Client: A tryptophan sits on a helix within this site on a putative bacterial DNA-binding protein. What suits the surface around it?

The target is: MLQFRNVEAEPTDQVTTWPFEALVTAIDRGLVPDWQPIFAEIRRAPWGQVARSIERYLEVSDRDGSTVLFQLAIDRAREVAEAAEKGEVAERVRDAIARSGLTSAQFANEVGTSASRLSTYATGSVTPSASMLIRIERAGEEEEPCAAE

The starting 76-residue minibinder is: SRQAVERHEEAEYLVGLMRDVVRDALEKNEFNAGLSFSREGLASLLDAISATPEADVTLAKVHEYVDLLKKYVKPN

Predicted complex (target, then binder):
Amino acid sequence: MLQFRNVEAEPTDQVTTWPFEALVTAIDRGLVPDWQPIFAEIRRAPWGQVARSIERYLEVSDRDGSTVLFQLAIDRAREVAEAAEKGEVAERVRDAIARSGLTSAQFANEVGTSASRLSTYATGSVTPSASMLIRIERAGEEEEPCAAE
Amino acid sequence: SRQAVERHEEAEYLVGLMRDVVRDALEKNEFNAGLSFSREGLASLLDAISATPEADVTLAKVHEYVDLLKKYVKPN
């Protein structure tokens, strides 16, 4: 049974409210069920305070196979989040091109890039700069009016 | 129950994480900085993970794999 000593926290409290010493106690003395809220928070906010505090602790701790698992959880959560972010940007690029009604080559010219570069944005292999994404989305918001018809 | 499903999903997550890292370490012949590992031990752990049916992936099984990881991965 995990118990926090000399800290103002309980294991049933939300993990984001745990003082640093409670995190260390759970990592060093807890069992896998006690780790569950820590891993869940790492996945929810992989650059959040819990993940950063654990990284700081791991730099100074006696490392072994189990402390490696916490670092791996952080690294994987960041990789998953970055992949999801890249996928979302790629989807927004594809949606903007589709809304424009232009060919990829025409759209690339409109936003000031090449067709091949635009393709890398649409697949997610390369993420455009923030300013290029703004241009892409603005070009996607412009509709060809059914003018003069 | 929802809690039981969430614990099984967490166990599967941790097993997958261990599998990926063990496989990567064996492929690259390196682990994290400052750690060394037994190739035979990690290969055995990878085999054990691969042989475990999904129905048998429990938190107790995860503990067993963590203990093996601690055995086969040591400070330099």

Consultant: Every structure and outcome here is computed, and none rests on a measurement. Each candidate is compared with the working design, meaning the best so far.

Client: Does E10Q/P75Q improve the binder's fit?

Consultant: No, predicted binding is about unchanged. On the binder's first helix, Gln10 still touches target Gln36 but loses glutamate's salt bridge to Arg43. On its second strand, Gln75 meets target Asp62. Neither edit is kept.

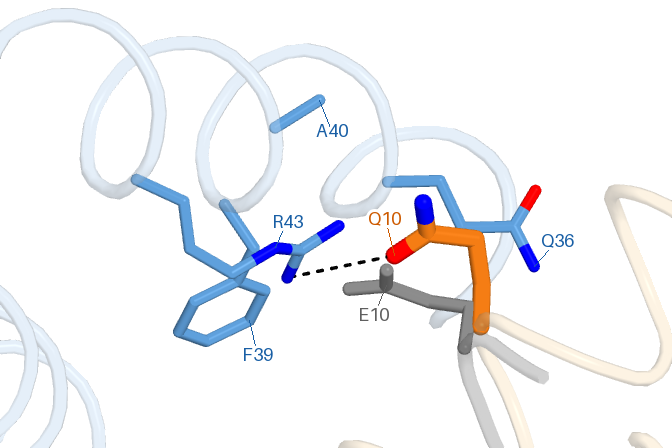
E10Q beside target Gln36 and Arg43, with the old side chain gray, the new one orange and target residues blue. Only one of the repeated predictions is pictured each time, with dashes for its possible hydrogen bonds; the description keeps to bonds found in a majority of the models.

Client: Does L35V gain or lose affinity?

Consultant: Neither, by prediction. The shorter side chain on the first strand keeps target Arg63 but loses Val68, while binder Val73 picks up target Asp64, perhaps compensating.

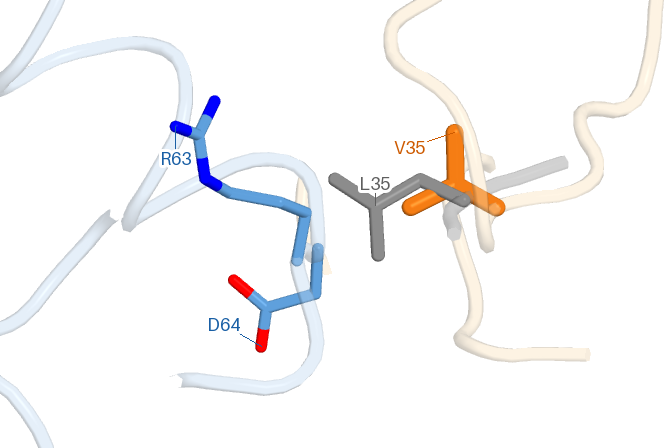
L35V near target Arg63 and Asp64, with the old binder laid onto the new pose.

Client: Does P75Q alone strengthen the hold?

Consultant: No, modelled binding stays roughly where it was. Proline only grazes target Arg63, whereas glutamine hydrogen-bonds to its backbone. That bond may do little more than replace one to water.

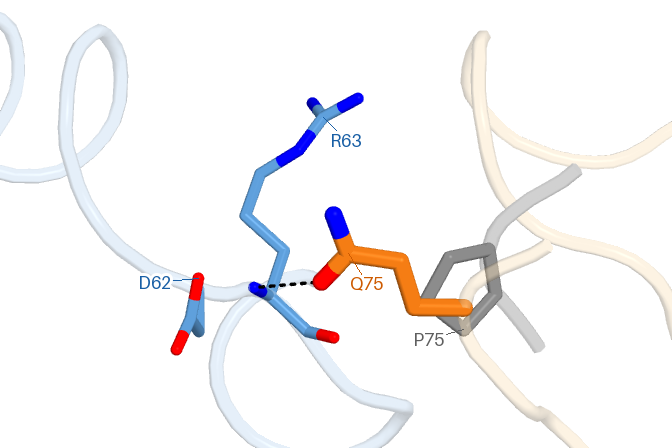
P75Q with target Asp62 and Arg63.

Client: How does E10F/H63Y change binding?

Consultant: It greatly boosts predicted binding, and this becomes the working design. Binder Phe10 gives up the salt bridge to target Arg43 and lies against Val32, Trp35 and Phe39 as well as Gln36. On the third helix, Tyr63 adds target Pro33 to histidine's contacts with Leu31 and Val32. An aromatic ring plausibly suits the greasy patch around Trp35 better than a charge does, though neither edit is isolated.

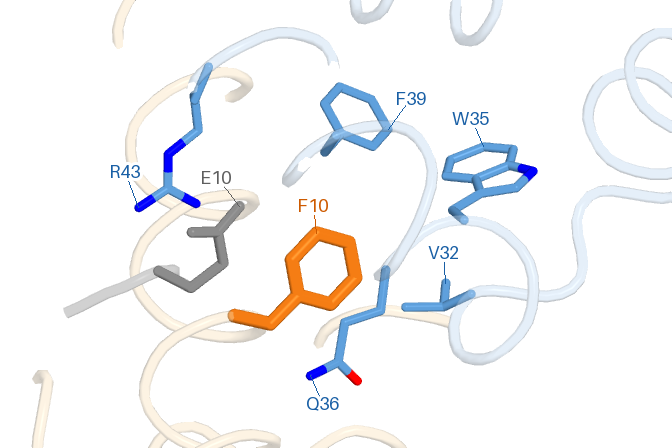
E10F among target Val32, Trp35, Gln36 and Phe39.

Client: Does V73N improve complementarity?

Consultant: No, predicted binding worsens sharply. Binder Val73, on the second strand, rests against target Gly65, and their backbones share a hydrogen bond. Asparagine keeps neither interaction, and contacts elsewhere with target Phe39 and Val68 disappear. Valine's preference for strands may hold this backbone in place.

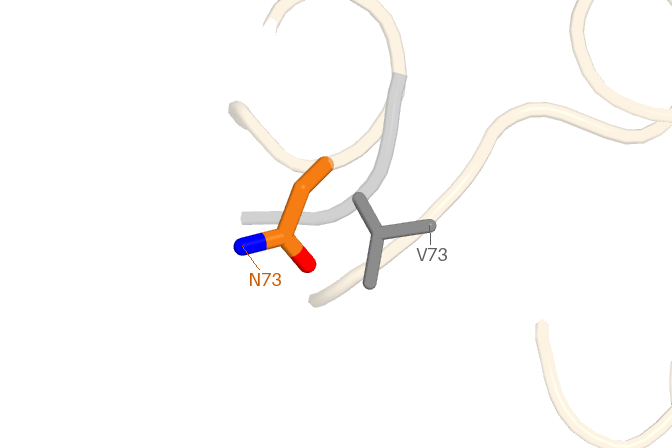
V73N, with the old binder laid onto the new pose.

Client: Does affinity rise or fall with A33E/V62A?

Consultant: It is predicted to rise, so both edits carry forward. Binder loop position 33 makes no lasting target contact either way, and trimming Val62 on the third helix removes a contact with target Val32. The contacts don't explain the gain.

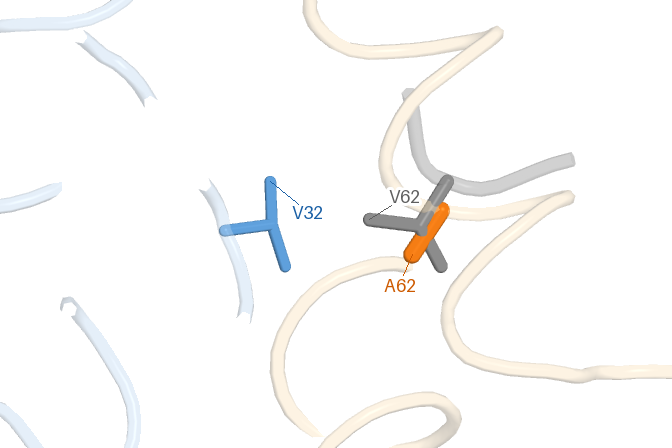
V62A beside target Val32.

Client: Does F31I/L35K tighten the grip?

Consultant: No, computed binding gets weaker. In the binder's loop, Ile31 keeps target Val68 but loses Gly65. Binder Lys35 trades target Asp64 for Val68 and stays beside Arg63, where like charges may repel. Either edit could be responsible.

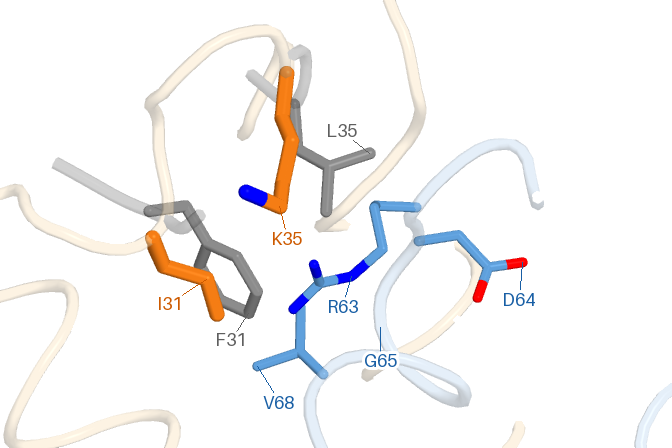
F31I/L35K with target Arg63, Asp64, Gly65 and Val68.

Client: What does F10I/Y13F do?

Consultant: It severely erodes predicted binding. In the working design, Phe10 covers the patch around target Trp35, and Tyr13, a helical turn away, leans on target Phe39 and Arg43. This candidate cannot be placed reliably, so whether the lost ring or the lost hydroxyl matters more is unclear.

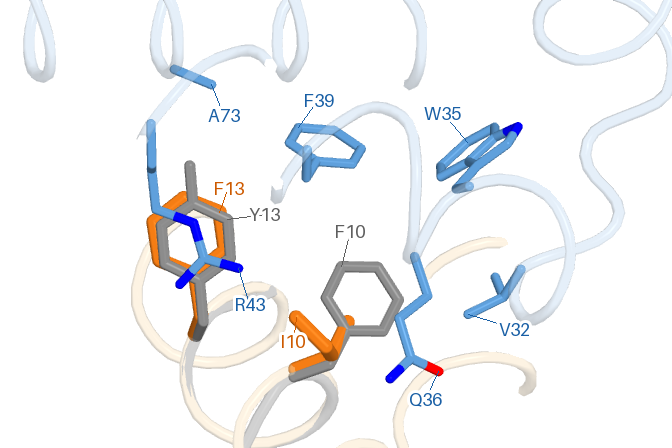
F10I/Y13F laid onto the earlier design's pose, near target Trp35, Phe39 and Arg43.

Client: Does Y13H/V66F make a better match?

Consultant: No, modelled binding worsens. Binder His13 keeps tyrosine's partners, and third-helix Phe66 reaches beyond target Val32 and Trp35 to Ser66 and Leu69. However, contacts elsewhere with target Arg76, Gly65 and Asp64 vanish, so the added bulk may push other residues away.

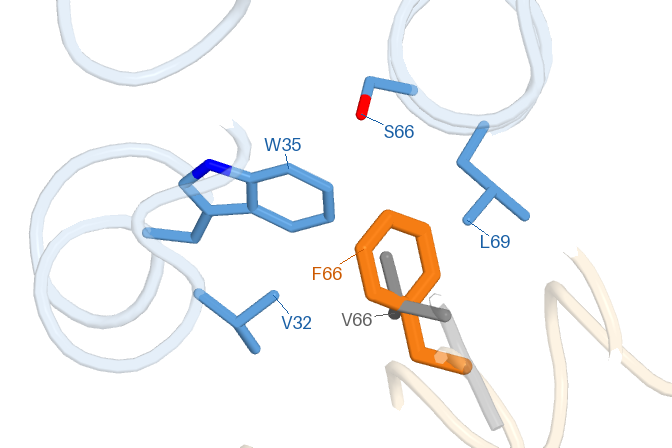
V66F among target Val32, Trp35, Ser66 and Leu69.

Client: Is F31A/L69K a gain or a loss?

Consultant: A large loss of predicted affinity. Binder Phe31 touches target Gly65 and Val68, while the binder's third-helix Leu69 touches Gly65 and the target's own Leu69. Neither replacement holds a contact, and the binder shifts, plausibly because its nonpolar cover there is gone.

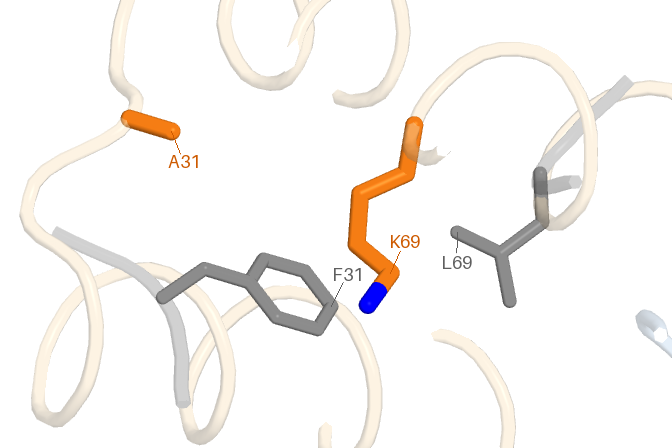
F31A/L69K, with the old binder laid onto the new pose.

Client: Does Y13V strengthen binding?

Consultant: No, binding is expected to weaken. Valine loses tyrosine's contact with target Phe39 and only brushes Arg43, suggesting that this position needs a ring's reach.

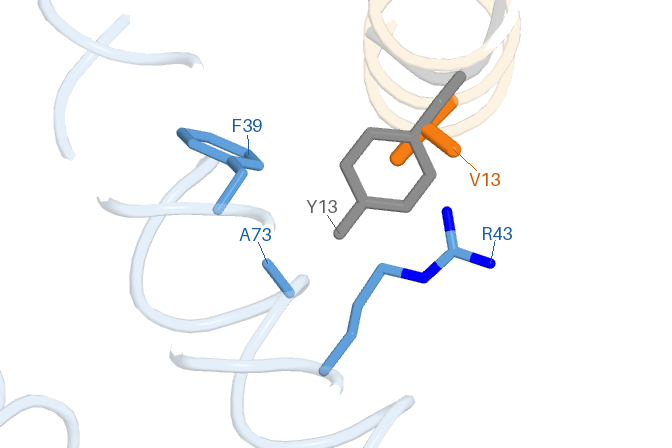
Y13V with target Phe39, Arg43 and Ala73.

Client: How does F31A alone affect things?

Consultant: It leaves predicted binding about as is, and Phe31 stays. The ring's contacts go, but binder Leu14 and Leu17 reach target Leu69, and binder Val73 regains its backbone bond to target Gly65. This points to L69K, alone or in combination, as the source of that pair's loss.

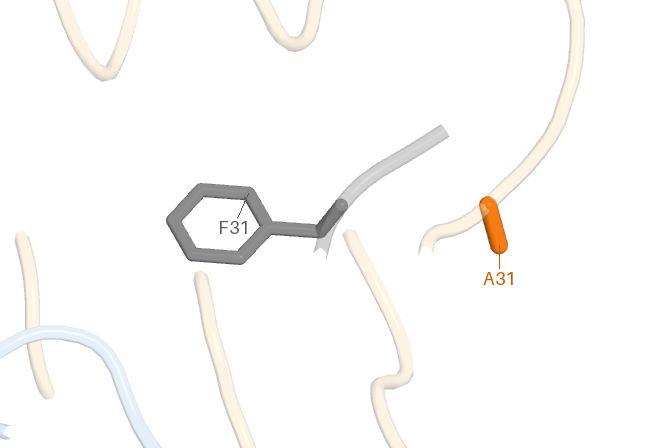
F31A, with the old binder laid onto the new pose.

Client: Does L17I improve the fit?

Consultant: No, computed binding worsens. On the first helix, Leu17 lies against target Phe39 and Leu72. Isoleucine keeps Leu72 but exchanges Phe39 for target Leu69 and Ala73. Branching next to the backbone may suit both this spot and the helix less well.

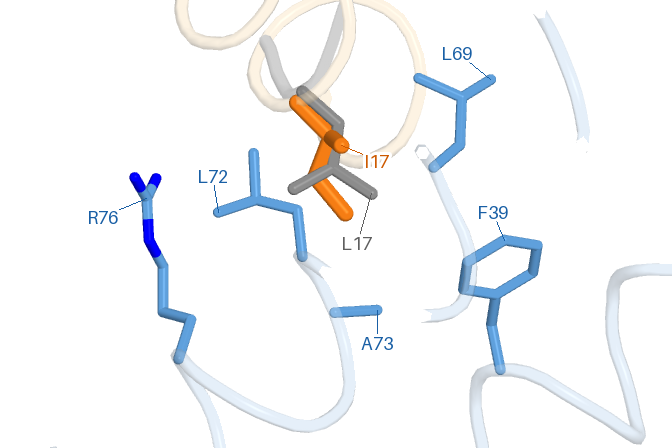
L17I among target Phe39, Leu69, Leu72 and Ala73.

Client: Does Y13W/Y63L gain or lose affinity?

Consultant: It loses predicted affinity. Binder Trp13 adds target Ala73, but Leu63 lets go of target Leu31, and binder Leu17 moves off target Phe39 toward Leu69 and Arg76. The two edits' effects can't be separated.

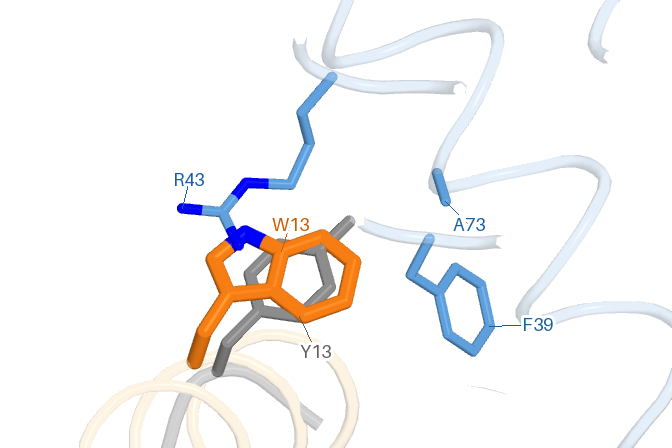
Y13W with target Phe39, Arg43 and Ala73.

Client: Does D20L/L35F give a firmer hold?

Consultant: No, modelled binding gets far weaker. Leucine cannot make first-helix Asp20's salt bridge to target Arg76, and phenylalanine may crowd target Arg63 and Asp64, where binder Leu35 sits. With no dependable placement for this candidate, both explanations are tentative.

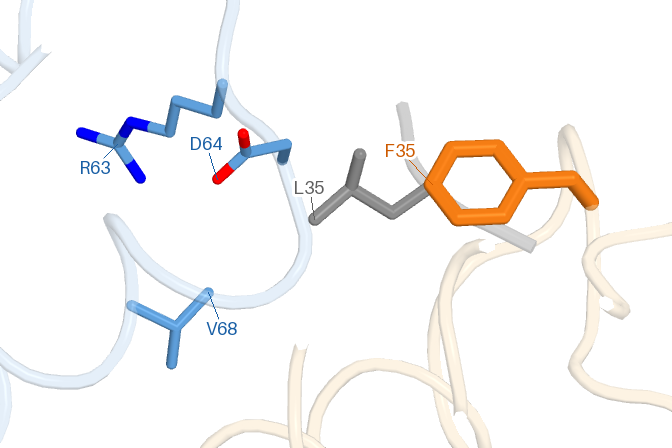
L35F laid onto the earlier design's pose, near target Arg63, Asp64 and Val68.

Client: What is the effect of Y63Q?

Consultant: It boosts predicted binding and joins the working design. Glutamine keeps tyrosine's contacts with target Leu31 and Val32 and adds hydrogen bonds to the backbone of Gly30 and Val32. Its flexible amide seems suited to the backbone groups available where a loop enters a helix. Binder Leu17 also reaches target Arg76, and binder Val73 bonds to target Gly65 again.

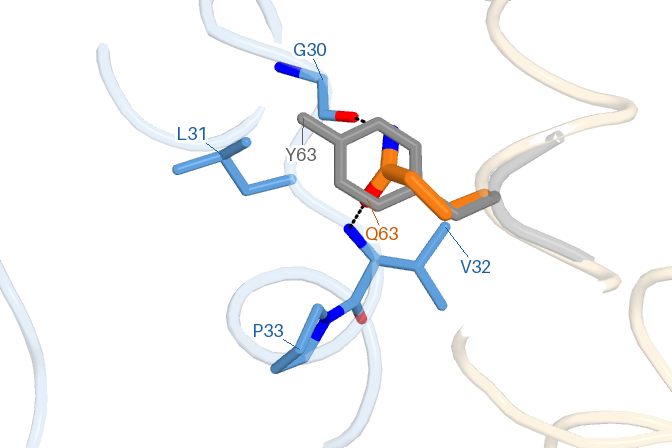
Y63Q with target Gly30, Leu31, Val32 and Pro33.

Client: Does L17W/V66W improve complementarity?

Consultant: No, predicted binding is far worse. Both tryptophans reach target Leu69, but binder Met18 and Val21 lose it. Binder position 17 also leaves target Phe39, and Asp20 no longer rests against target Arg76. The rings probably displace their neighbours.

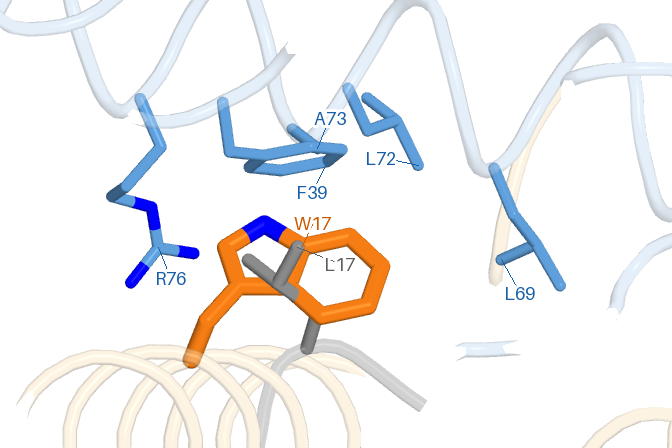
L17W among target Phe39, Leu69, Leu72 and Arg76.

Client: Does R7D/Y65F raise or lower affinity?

Consultant: Neither appreciably, by prediction, so the working design stands. First-helix Asp7 hydrogen-bonds to target Gln36, which arginine scarcely reaches. Third-helix position 65 makes no persistent target contact with either ring.

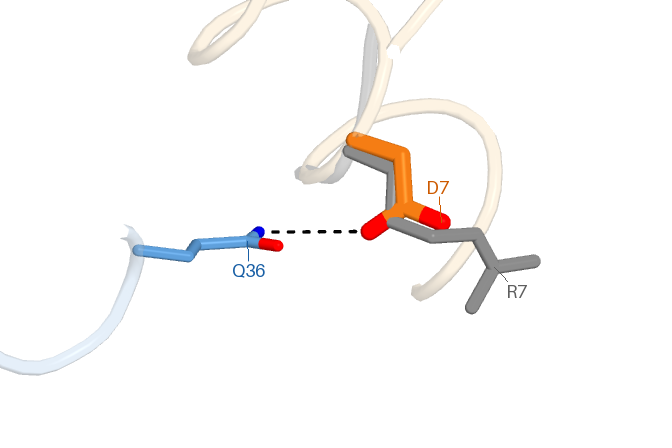
R7D beside target Gln36.

Client: Which design comes out best overall?

Consultant: The one carrying E10F/A33E/V62A/H63Q relative to the start. Its predicted binding is far better, and its interface is modelled with confidence.

Its sequence is: SRQAVERHEFAEYLVGLMRDVVRDALEKNEFNEGLSFSREGLASLLDAISATPEADVTLAKAQEYVDLLKKYVKPN

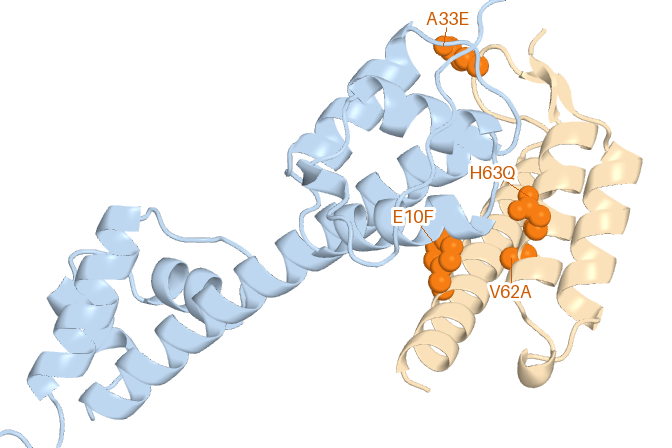
The whole final complex, with the target pale blue, the binder pale orange and side chains that differ from the start as orange spheres.

Client: So what does this target want from a binder?

Consultant: The predictions favor a closely fitted nonpolar core. On the binder's first helix, that means Phe10 and Leu14 over target Val32, Trp35 and Phe39, Tyr13 against target Phe39 and Arg43, and Leu17 against target Phe39 and Leu72. Further along, they favor a compact Val66 by target Trp35, with binder Leu69 and Val73 covering target Gly65.

Around that core, the favored design has Gln63 bonding to the target's backbone, Val73 pairing its own backbone with target Gly65, and Asp20 facing target Arg76. Extra hydrogen bonds from binder positions 7 and 75 bring no evident benefit.

The predictions argue against valine at 13, isoleucine at 17 and asparagine at 73. On the less certain evidence of paired edits, they also disfavor large rings at 17 and 66, lysine at 35 or 69, and giving up the ring at 10 or the acid at 20.